The target was a flagellar FlbD family protein from Eubacteriales, or possibly one domain of it. Its binding site joined strands rich in arginine and lysine to a largely acidic helix and the loop leading into it.

Target sequence: MVDFEIRKGEDFMIRVTGMDKKRFMLNADHIEKIEEMPETIITLTNGKKYIVLESIEDVRNSVLEYKHKIFTYDI

Starting binder, an antibody Fv: VH: EVQLVQSGAEVKKPGSSVKVSCKASGYTFTSHEMHWVRQAPGQGLEWIGEIYPLSGKANYNQKFKDRATLTVDKSTSTAYMELSSLRSEDTAVYYCARDTPYYSPLVGLDIWGQGTLVTVSS VL: DIQMTQSPSSVSASVGDRVTITCKASQGIGNNLAWYQQKPGKSPKLLIYAGGILQSGVPSRFSDSGSGTDFTLTISSLQPEDFATYFCQQGGTLEFTFGGGTKVEIK

Predicted starting complex, target first:
Amino acid sequence: MVDFEIRKGEDFMIRVTGMDKKRFMLNADHIEKIEEMPETIITLTNGKKYIVLESIEDVRNSVLEYKHKIFTYDI
Amino acid sequence: EVQLVQSGAEVKKPGSSVKVSCKASGYTFTSHEMHWVRQAPGQGLEWIGEIYPLSGKANYNQKFKDRATLTVDKSTSTAYMELSSLRSEDTAVYYCARDTPYYSPLVGLDIWGQGTLVTVSS
Amino acid sequence: DIQMTQSPSSVSASVGDRVTITCKASQGIGNNLAWYQQKPGKSPKLLIYAGGILQSGVPSRFSDSGSGTDFTLTISSLQPEDFATYFCQQGGTLEFTFGGGTKVEIK
Repeated sequence: MVDFEIRKGEDFMIRVTGMDKKRFMLNADHIEKIEEMPETIITLTNGKKYIVLESIEDVRNSVLEYKHKIFTYDI
Repeated sequence: EVQLVQSGAEVKKPGSSVKVSCKASGYTFTSHEMHWVRQAPGQGLEWIGEIYPLSGKANYNQKFKDRATLTVDKSTSTAYMELSSLRSEDTAVYYCARDTPYYSPLVGLDIWGQGTLVTVSS
Repeated sequence: DIQMTQSPSSVSASVGDRVTITCKASQGIGNNLAWYQQKPGKSPKLLIYAGGILQSGVPSRFSDSGSGTDFTLTISSLQPEDFATYFCQQGGTLEFTFGGGTKVEIK
């Protein structure tokens, strides 16, 4: 199909907002765990930690929607 | 078709509150942030805040933090913006606008409501 | 917060002219700048996503360039339907900010 620009693996990341209010993208495939203490803390498989403003529920939803997008455009 | 349909124009007195609704249709309401933006007559655009429809978590422009309240009703796919302690300078058209999906590397307010004129006069 | 300084505030042009609008951010925003078109009495319409991708249905005569702090919207050959006000918007931080707008008028 002609809709191909955002379904490439490198283009499908989740958007989060840091404590400094800057927005950035994370590769959802590299998330090891997500904690709420009370801020949301995302730990990547490489050990890096990010404190984000999004709730744990919203981060989980972003990951689920990312995976759903990948499966619906898989060739 | 994707649409955001807002409630009608309102005339308010200083010191009162207004609540504007924004009904979403044609897409999954919880998959996109909802933003609120206003435009005073003859002026530019001013961001009020955003809300995550799934959790109901909202973030505000610091200017409005004490007076604005963003909420959603997931069962009706409707977002609300309430602004309290109204002043004459709050006279503006208030827009709801949908952001791109959370996973998208593209950022932009891709669908806008038709706008709600709120007039504050004594 | 990040201030967006947009210039010119208005431009008078003829059909077929090349029109250039600039936005400057008070801090670096990477490529996190979007462009909107607004006609009188209408809602803004997204033209260009942050990162430079055109919204579906937007003609290819619209393009942008820049990164960091200095950004440009170009209309390569102005058409009658392009007379409108244009806004830039930074989305690299939580608090979105807009430029003051550029009104493109018929000469």

Heavy- and light-chain residues carry the prefixes H: and L:, target residues carry none, and numbering is sequential along each chain. All structures and binding outcomes here were computed predictions, not laboratory measurements.

The first mutant had leucine in place of H:Ser55, which hydrogen-bonded to Asp58 through both side chain and backbone. The change greatly decreased predicted affinity, and the starting design remained the running best. No reliable pose emerged, but leucine was plausibly too bulky to sit so near the helix.

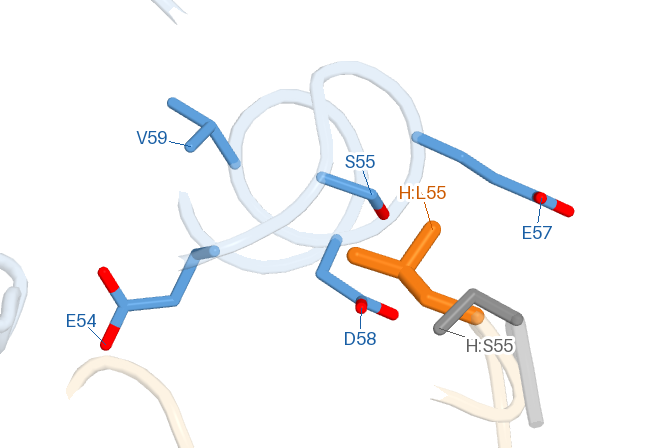
Leucine (orange) in place of H:Ser55 (gray), overlaid on the starting pose, with target residues Glu54, Glu57 and Asp58 in blue. In every panel, a dashed line is a polar contact in that particular model; only those that persist from model to model count as bonds in the text.

Next came threonine in place of H:Tyr52, which hydrogen-bonded to Glu54 and lay against Glu54 and Asp58. Judged against the running best, the modelled hold was far looser. The binder could not be placed with confidence; threonine probably lacked the reach to replace the ring and its hydroxyl.

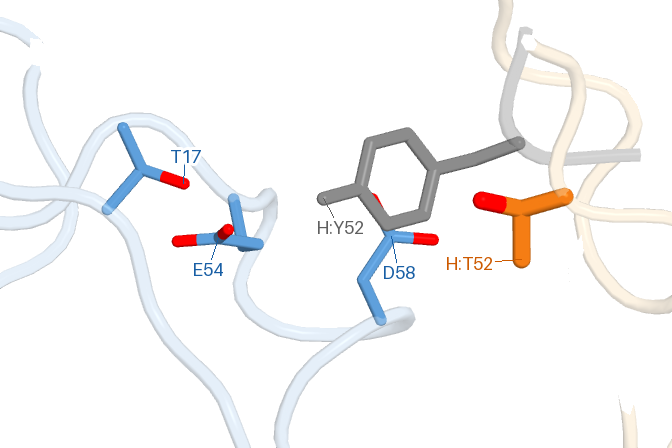
Threonine in place of H:Tyr52, with Thr17, Glu54 and Asp58.

Histidine in place of H:Ser55, the partner of Asp58, was paired with phenylalanine in place of H:Tyr102, which touched Ser62 and bonded backbone to backbone with Arg15. This mutant showed much poorer predicted binding. Without a trustworthy pose, the effects of the larger side chain and the missing tyrosine hydroxyl could not be separated.

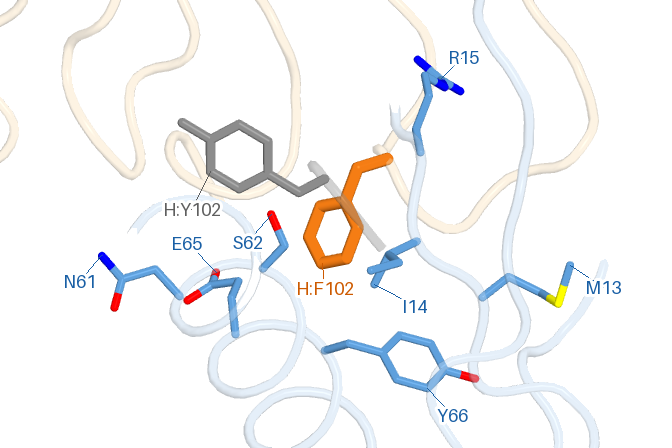
Phenylalanine in place of H:Tyr102, with Arg15, Ser62 and Tyr66.

Tyrosine in place of H:Thr30 altered a residue whose backbone hydrogen-bonded to Asn61. Predicted affinity was essentially unaltered, and the mutation was not kept. Tyrosine made the same bond, which presumably depended little on the side chain.

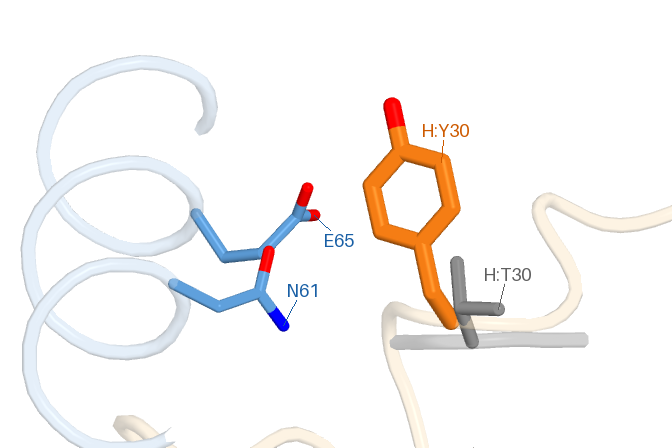
Tyrosine in place of H:Thr30, with Asn61 and Glu65.

Another mutant combined asparagine in place of H:Tyr52 with histidine in place of H:Tyr103. The former tyrosine rested on Glu54 and Asp58, the latter on Glu65, Tyr66 and Lys69. The computed hold was far looser than that of the running best. No dependable structure resulted, although shrinking both residues probably removed much of the packing along the helix.

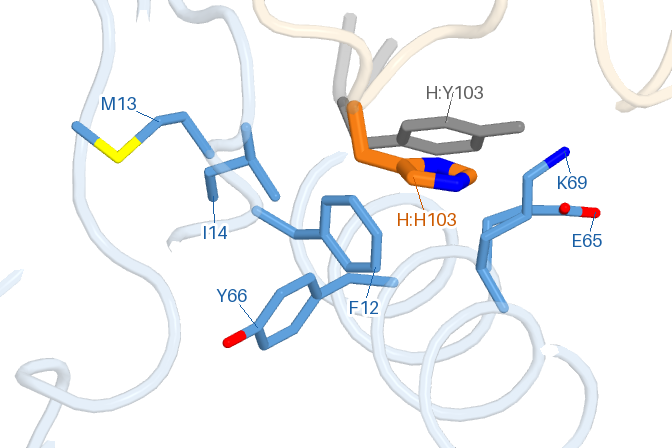
Histidine in place of H:Tyr103, with Glu65, Tyr66 and Lys69.

Glutamate in place of H:Pro105 changed a CDR-H3 residue that leaned on Asp11. The mutant showed better predicted binding and became the running best. The glutamate lay against Met25, while L:Thr93 gained contact with Lys22 and L:Leu94 left Thr17. The new side chain formed no salt bridge, so the benefit may have come from its packing or from freeing the loop of proline's constraint.

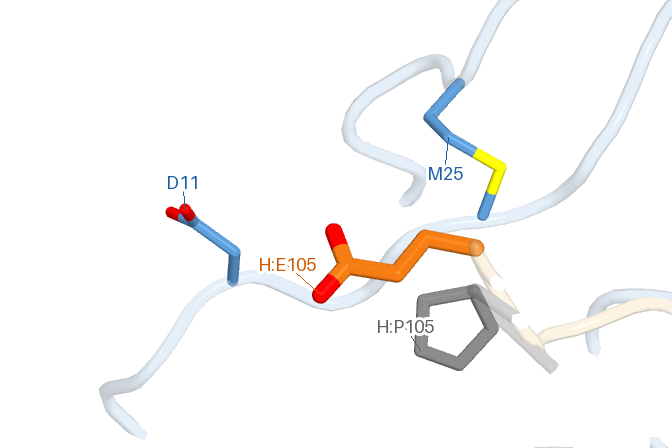
Glutamate in place of H:Pro105, with Asp11 and Met25.

Arginine in place of H:Ser55 and methionine in place of H:Thr100 replaced residues that hydrogen-bonded to Asp58 and Arg15, respectively. Together they sharply decreased predicted affinity. The pose was uncertain, but either long side chain might have crowded a space suited to a small, hydroxyl-bearing one.

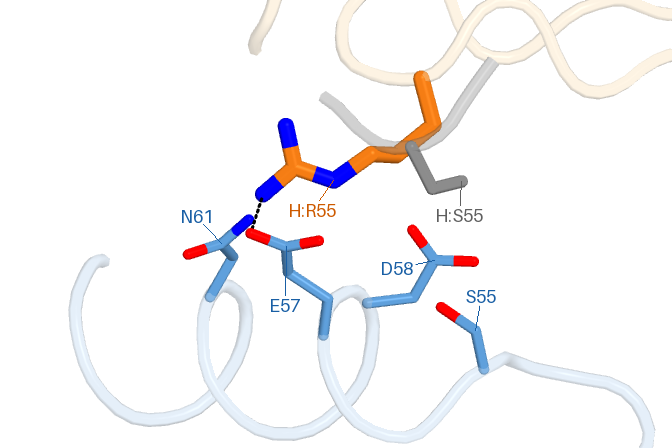
Arginine in place of H:Ser55, with Glu57, Asp58 and Asn61.

Asparagine in place of H:Leu54, which packed against Glu57 and Asn61, accompanied tyrosine in place of L:Gly92, whose backbone paired with that of Arg23. The modelled hold was neither appreciably firmer nor looser, and the running best stood. Asparagine kept the packing and hydrogen-bonded to Glu57. Tyrosine kept the backbone bond and touched Lys22, which L:Thr93 no longer did. The mutations may each have been neutral, or may have offset one another.

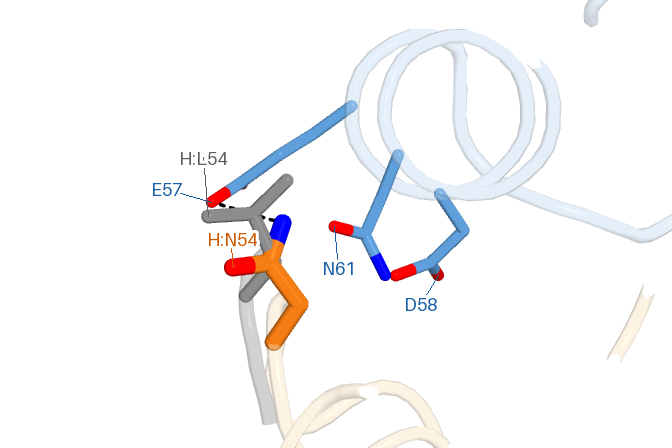
Asparagine in place of H:Leu54, with Glu57, Asp58 and Asn61.

The next mutant carried aspartate in place of H:Tyr103, which covered Glu65, Tyr66 and Lys69, and glutamate in place of L:Thr93, which touched Lys22. It showed poorer predicted binding. Aspartate formed a salt bridge with Lys69 and glutamate with Lys22, but the ring's packing was gone. Charged groups must give up water to pair, and these bridges probably returned less than the ring had supplied.

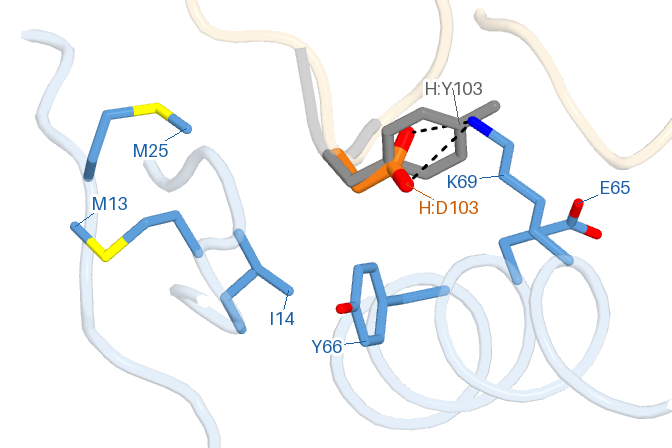
Aspartate in place of H:Tyr103, with Glu65, Tyr66 and Lys69.

Phenylalanine in place of H:Tyr103 removed only the hydroxyl from that same helix-facing ring. The change decreased predicted affinity. The ring still met Glu65, Tyr66 and Lys69. Elsewhere, L:Leu94 regained Thr17, but L:Thr93 lost Lys22 and L:Glu95 lost a salt bridge with Lys21. The hydroxyl appeared to matter, although the local contacts did not explain why.

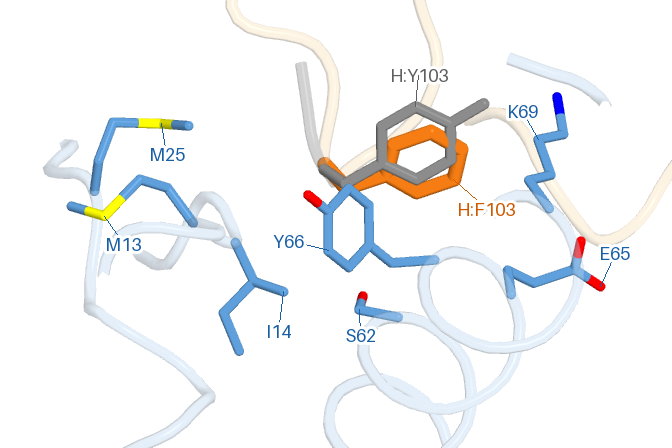
Phenylalanine in place of H:Tyr103, with Ser62, Glu65, Tyr66 and Lys69.

In CDR-H2, threonine in place of H:Leu54 came with phenylalanine in place of H:Lys57. The leucine had rested on Glu57 and Asn61, and the lysine had hydrogen-bonded to the backbone of Leu53. Against the running best, the computed hold was looser. Threonine kept the packing and bonded to Asn61, while phenylalanine simply lay against Leu53. The light chain gained backbone bonds to Arg23 but lost the Lys21 salt bridge and Lys22 packing, leaving no single evident cause.

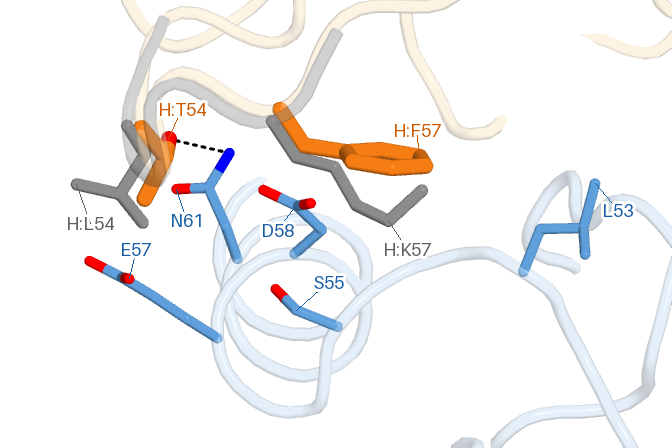
Threonine in place of H:Leu54 and phenylalanine in place of H:Lys57, with Leu53, Glu57 and Asn61.

In CDR-L3, tyrosine in place of L:Gly92, the backbone partner of Arg23, was joined by leucine in place of L:Phe96, which had no consistent target contact. This mutant showed better predicted binding, and both mutations were carried forward. Tyrosine again took over Lys22 from L:Thr93, and leucine only grazed Arg23. H:Val107 and L:Gly91 now engaged Arg23, and the backbone of H:Leu106 bonded to Arg15 as those of H:Thr100 and H:Pro101 let go. The pair may have helped the neighboring loops resettle around the arginines.

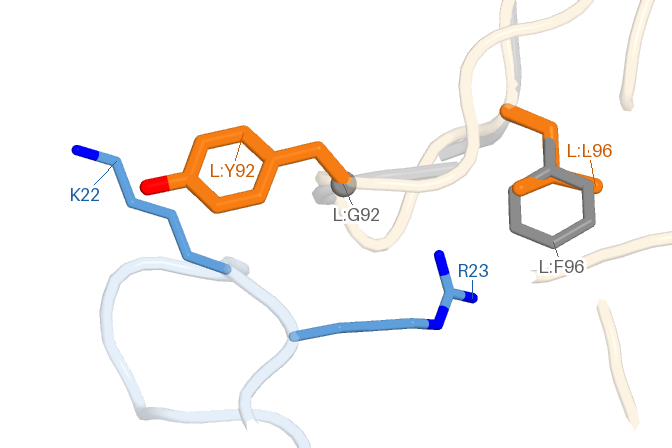
Tyrosine in place of L:Gly92 and leucine in place of L:Phe96, with Lys22 and Arg23.

Glycine in place of H:Lys57 removed the side chain that reached the Leu53 backbone. The change left predicted affinity about the same and was not retained. Glycine made no lasting contact, suggesting that the lysine's hydrogen bond had contributed little.

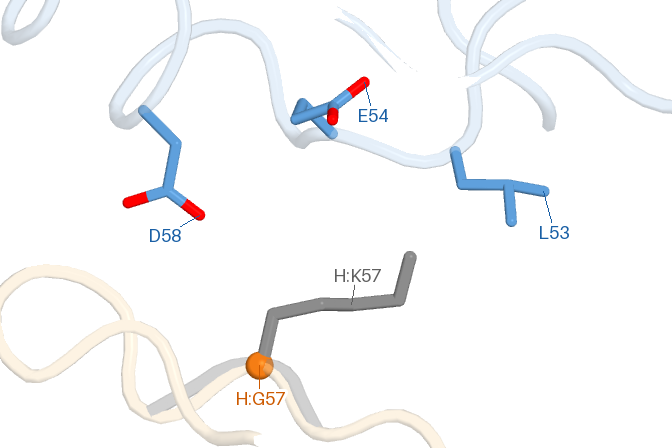
Glycine in place of H:Lys57, with Leu53, Glu54 and Asp58.

Histidine in place of both H:Ser55 and H:Tyr103 changed the partner of Asp58 and the ring over Glu65, Tyr66 and Lys69. The modelled hold was far looser than that of the running best. H:His55 pressed against Asp58 and hydrogen-bonded to it and to the target's own Ser55. However, H:His103 missed Glu65, and backbone bonds from H:Thr30 to Asn61 and from H:Leu106 to Arg15 disappeared. The local bonds apparently could not compensate for a disturbed overall fit.

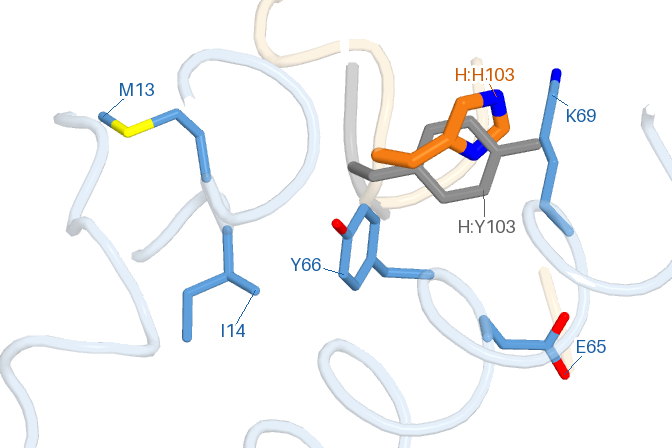
Histidine in place of H:Tyr103, with Ile14, Glu65, Tyr66 and Lys69.

Methionine in place of H:Asp99 exchanged a residue that formed a salt bridge with Arg15. The change increased predicted affinity and entered the running best. Methionine packed against Arg15, and the backbones of H:Thr100 and H:Pro101 bonded to that arginine again. With H:Glu33 already supplying a countercharge, nonpolar packing and a better-seated loop were probably worth more than another carboxylate.

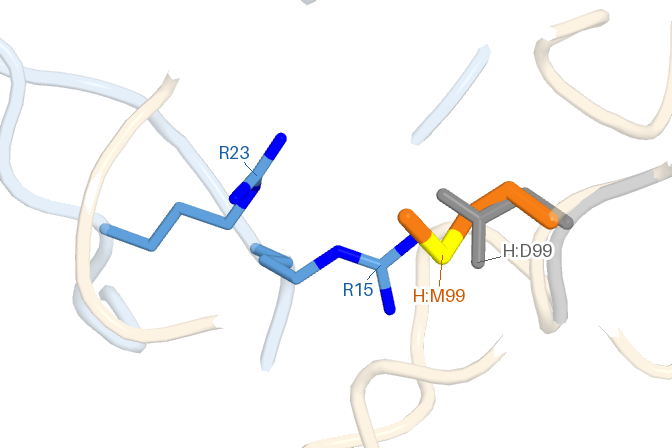
Methionine in place of H:Asp99, with Arg15 and Arg23.

Serine in place of H:Leu54, which touched Glu57 and Asn61, was combined with glycine in place of L:Tyr92, which lay on Lys22 and bonded to the Arg23 backbone. The mutant showed poorer predicted binding. Serine still touched Asn61 but traded packing against Glu57 for a hydrogen bond, and glycine kept only the backbone bond. Lost side-chain surface at either position could have been responsible.

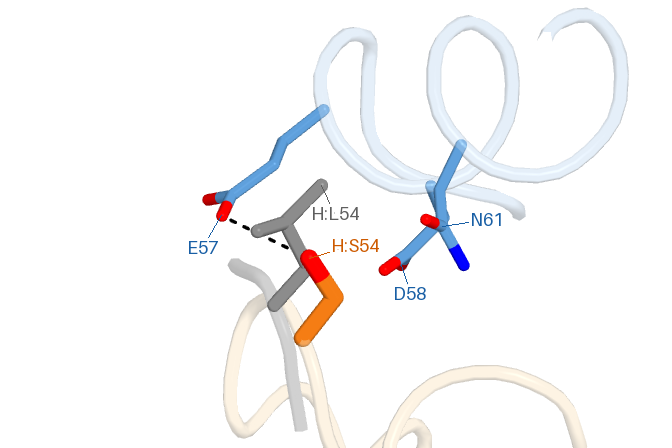
Serine in place of H:Leu54, with Glu57, Asp58 and Asn61.

Arginine in place of H:Ser55, the hydrogen-bond partner of Asp58, was then tried alone. It greatly decreased predicted affinity. Arginine formed a salt bridge with Glu57 but abandoned Asp58, while H:Glu33 lost its bridge to Arg15 and sat near the like-charged Glu54. Accommodating the long side chain seemed to have shifted the surrounding interface.

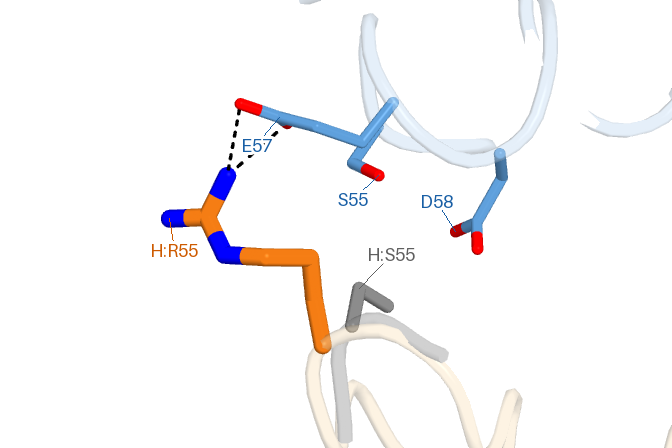
Arginine in place of H:Ser55, with the target's Ser55, Glu57 and Asp58.

Asparagine in place of H:Leu54, which rested on Glu57 and Asn61, was paired with glycine in place of H:Ser104, whose backbone bonded to Arg15. Judged against the running best, the computed hold was looser. Asparagine touched only Asn61, and glycine bonded instead to the Met13 backbone. Arg15 gained packing from H:Val107 but lost its bond to the H:Thr100 side chain. Reduced helix contact, a more flexible CDR-H3, or both may have been the cause.

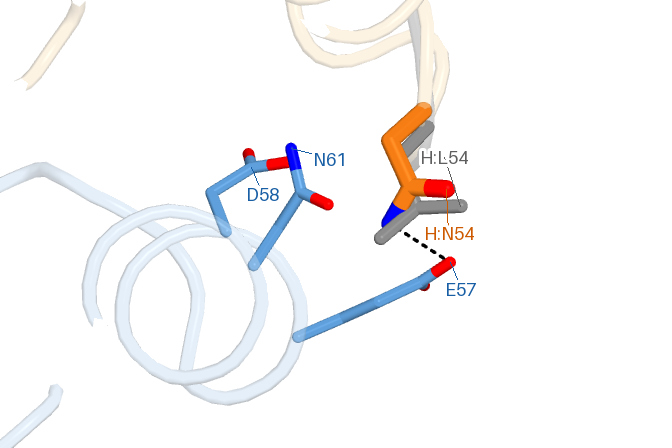
Asparagine in place of H:Leu54, with Glu57, Asp58 and Asn61.

The best design overall carried methionine in place of H:Asp99, glutamate in place of H:Pro105, tyrosine in place of L:Gly92 and leucine in place of L:Phe96. It was predicted to bind far better than the starting design, with a confidently modelled interface.

Its sequence: VH: EVQLVQSGAEVKKPGSSVKVSCKASGYTFTSHEMHWVRQAPGQGLEWIGEIYPLSGKANYNQKFKDRATLTVDKSTSTAYMELSSLRSEDTAVYYCARMTPYYSELVGLDIWGQGTLVTVSS VL: DIQMTQSPSSVSASVGDRVTITCKASQGIGNNLAWYQQKPGKSPKLLIYAGGILQSGVPSRFSDSGSGTDFTLTISSLQPEDFATYFCQQGYTLELTFGGGTKVEIK

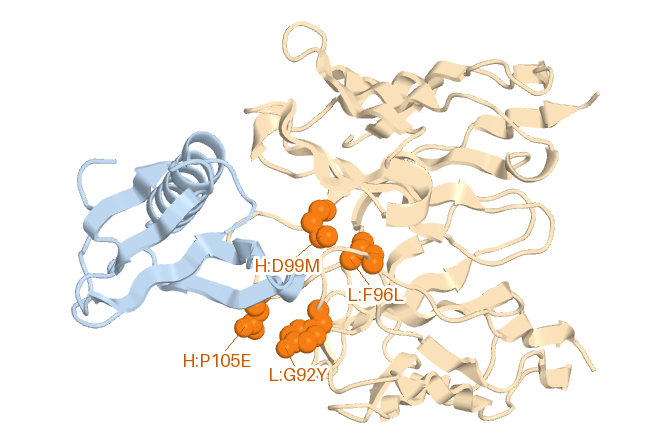
The final complex, with the target in pale blue, the binder in pale orange and side chains that differ from the start as orange spheres.

Along the target's helix and adjoining loop, the predictions favored a small serine at H:55 facing Asp58, and tyrosine at H:103 over Glu65, Tyr66 and Lys69, where even phenylalanine fell short. They also favored tyrosine at H:52 against Glu54 and Asp58. Leucine at H:54 was a reasonable choice, though it was never varied alone, while H:30 and H:57 each tolerated a very different residue.

On the strands, the predictions favored surrounding Arg15 and Arg23 with backbone hydrogen bonds and packing, with H:Glu33 and H:Glu50 providing countercharge. Methionine was preferred to aspartate at H:99, and glutamate to proline at H:105. Tyrosine at L:92, against Lys22, was favored together with leucine at L:96. The changes to avoid were larger side chains at H:55, smaller ones at H:52 or H:103, and new salt bridges obtained at the expense of a close fit.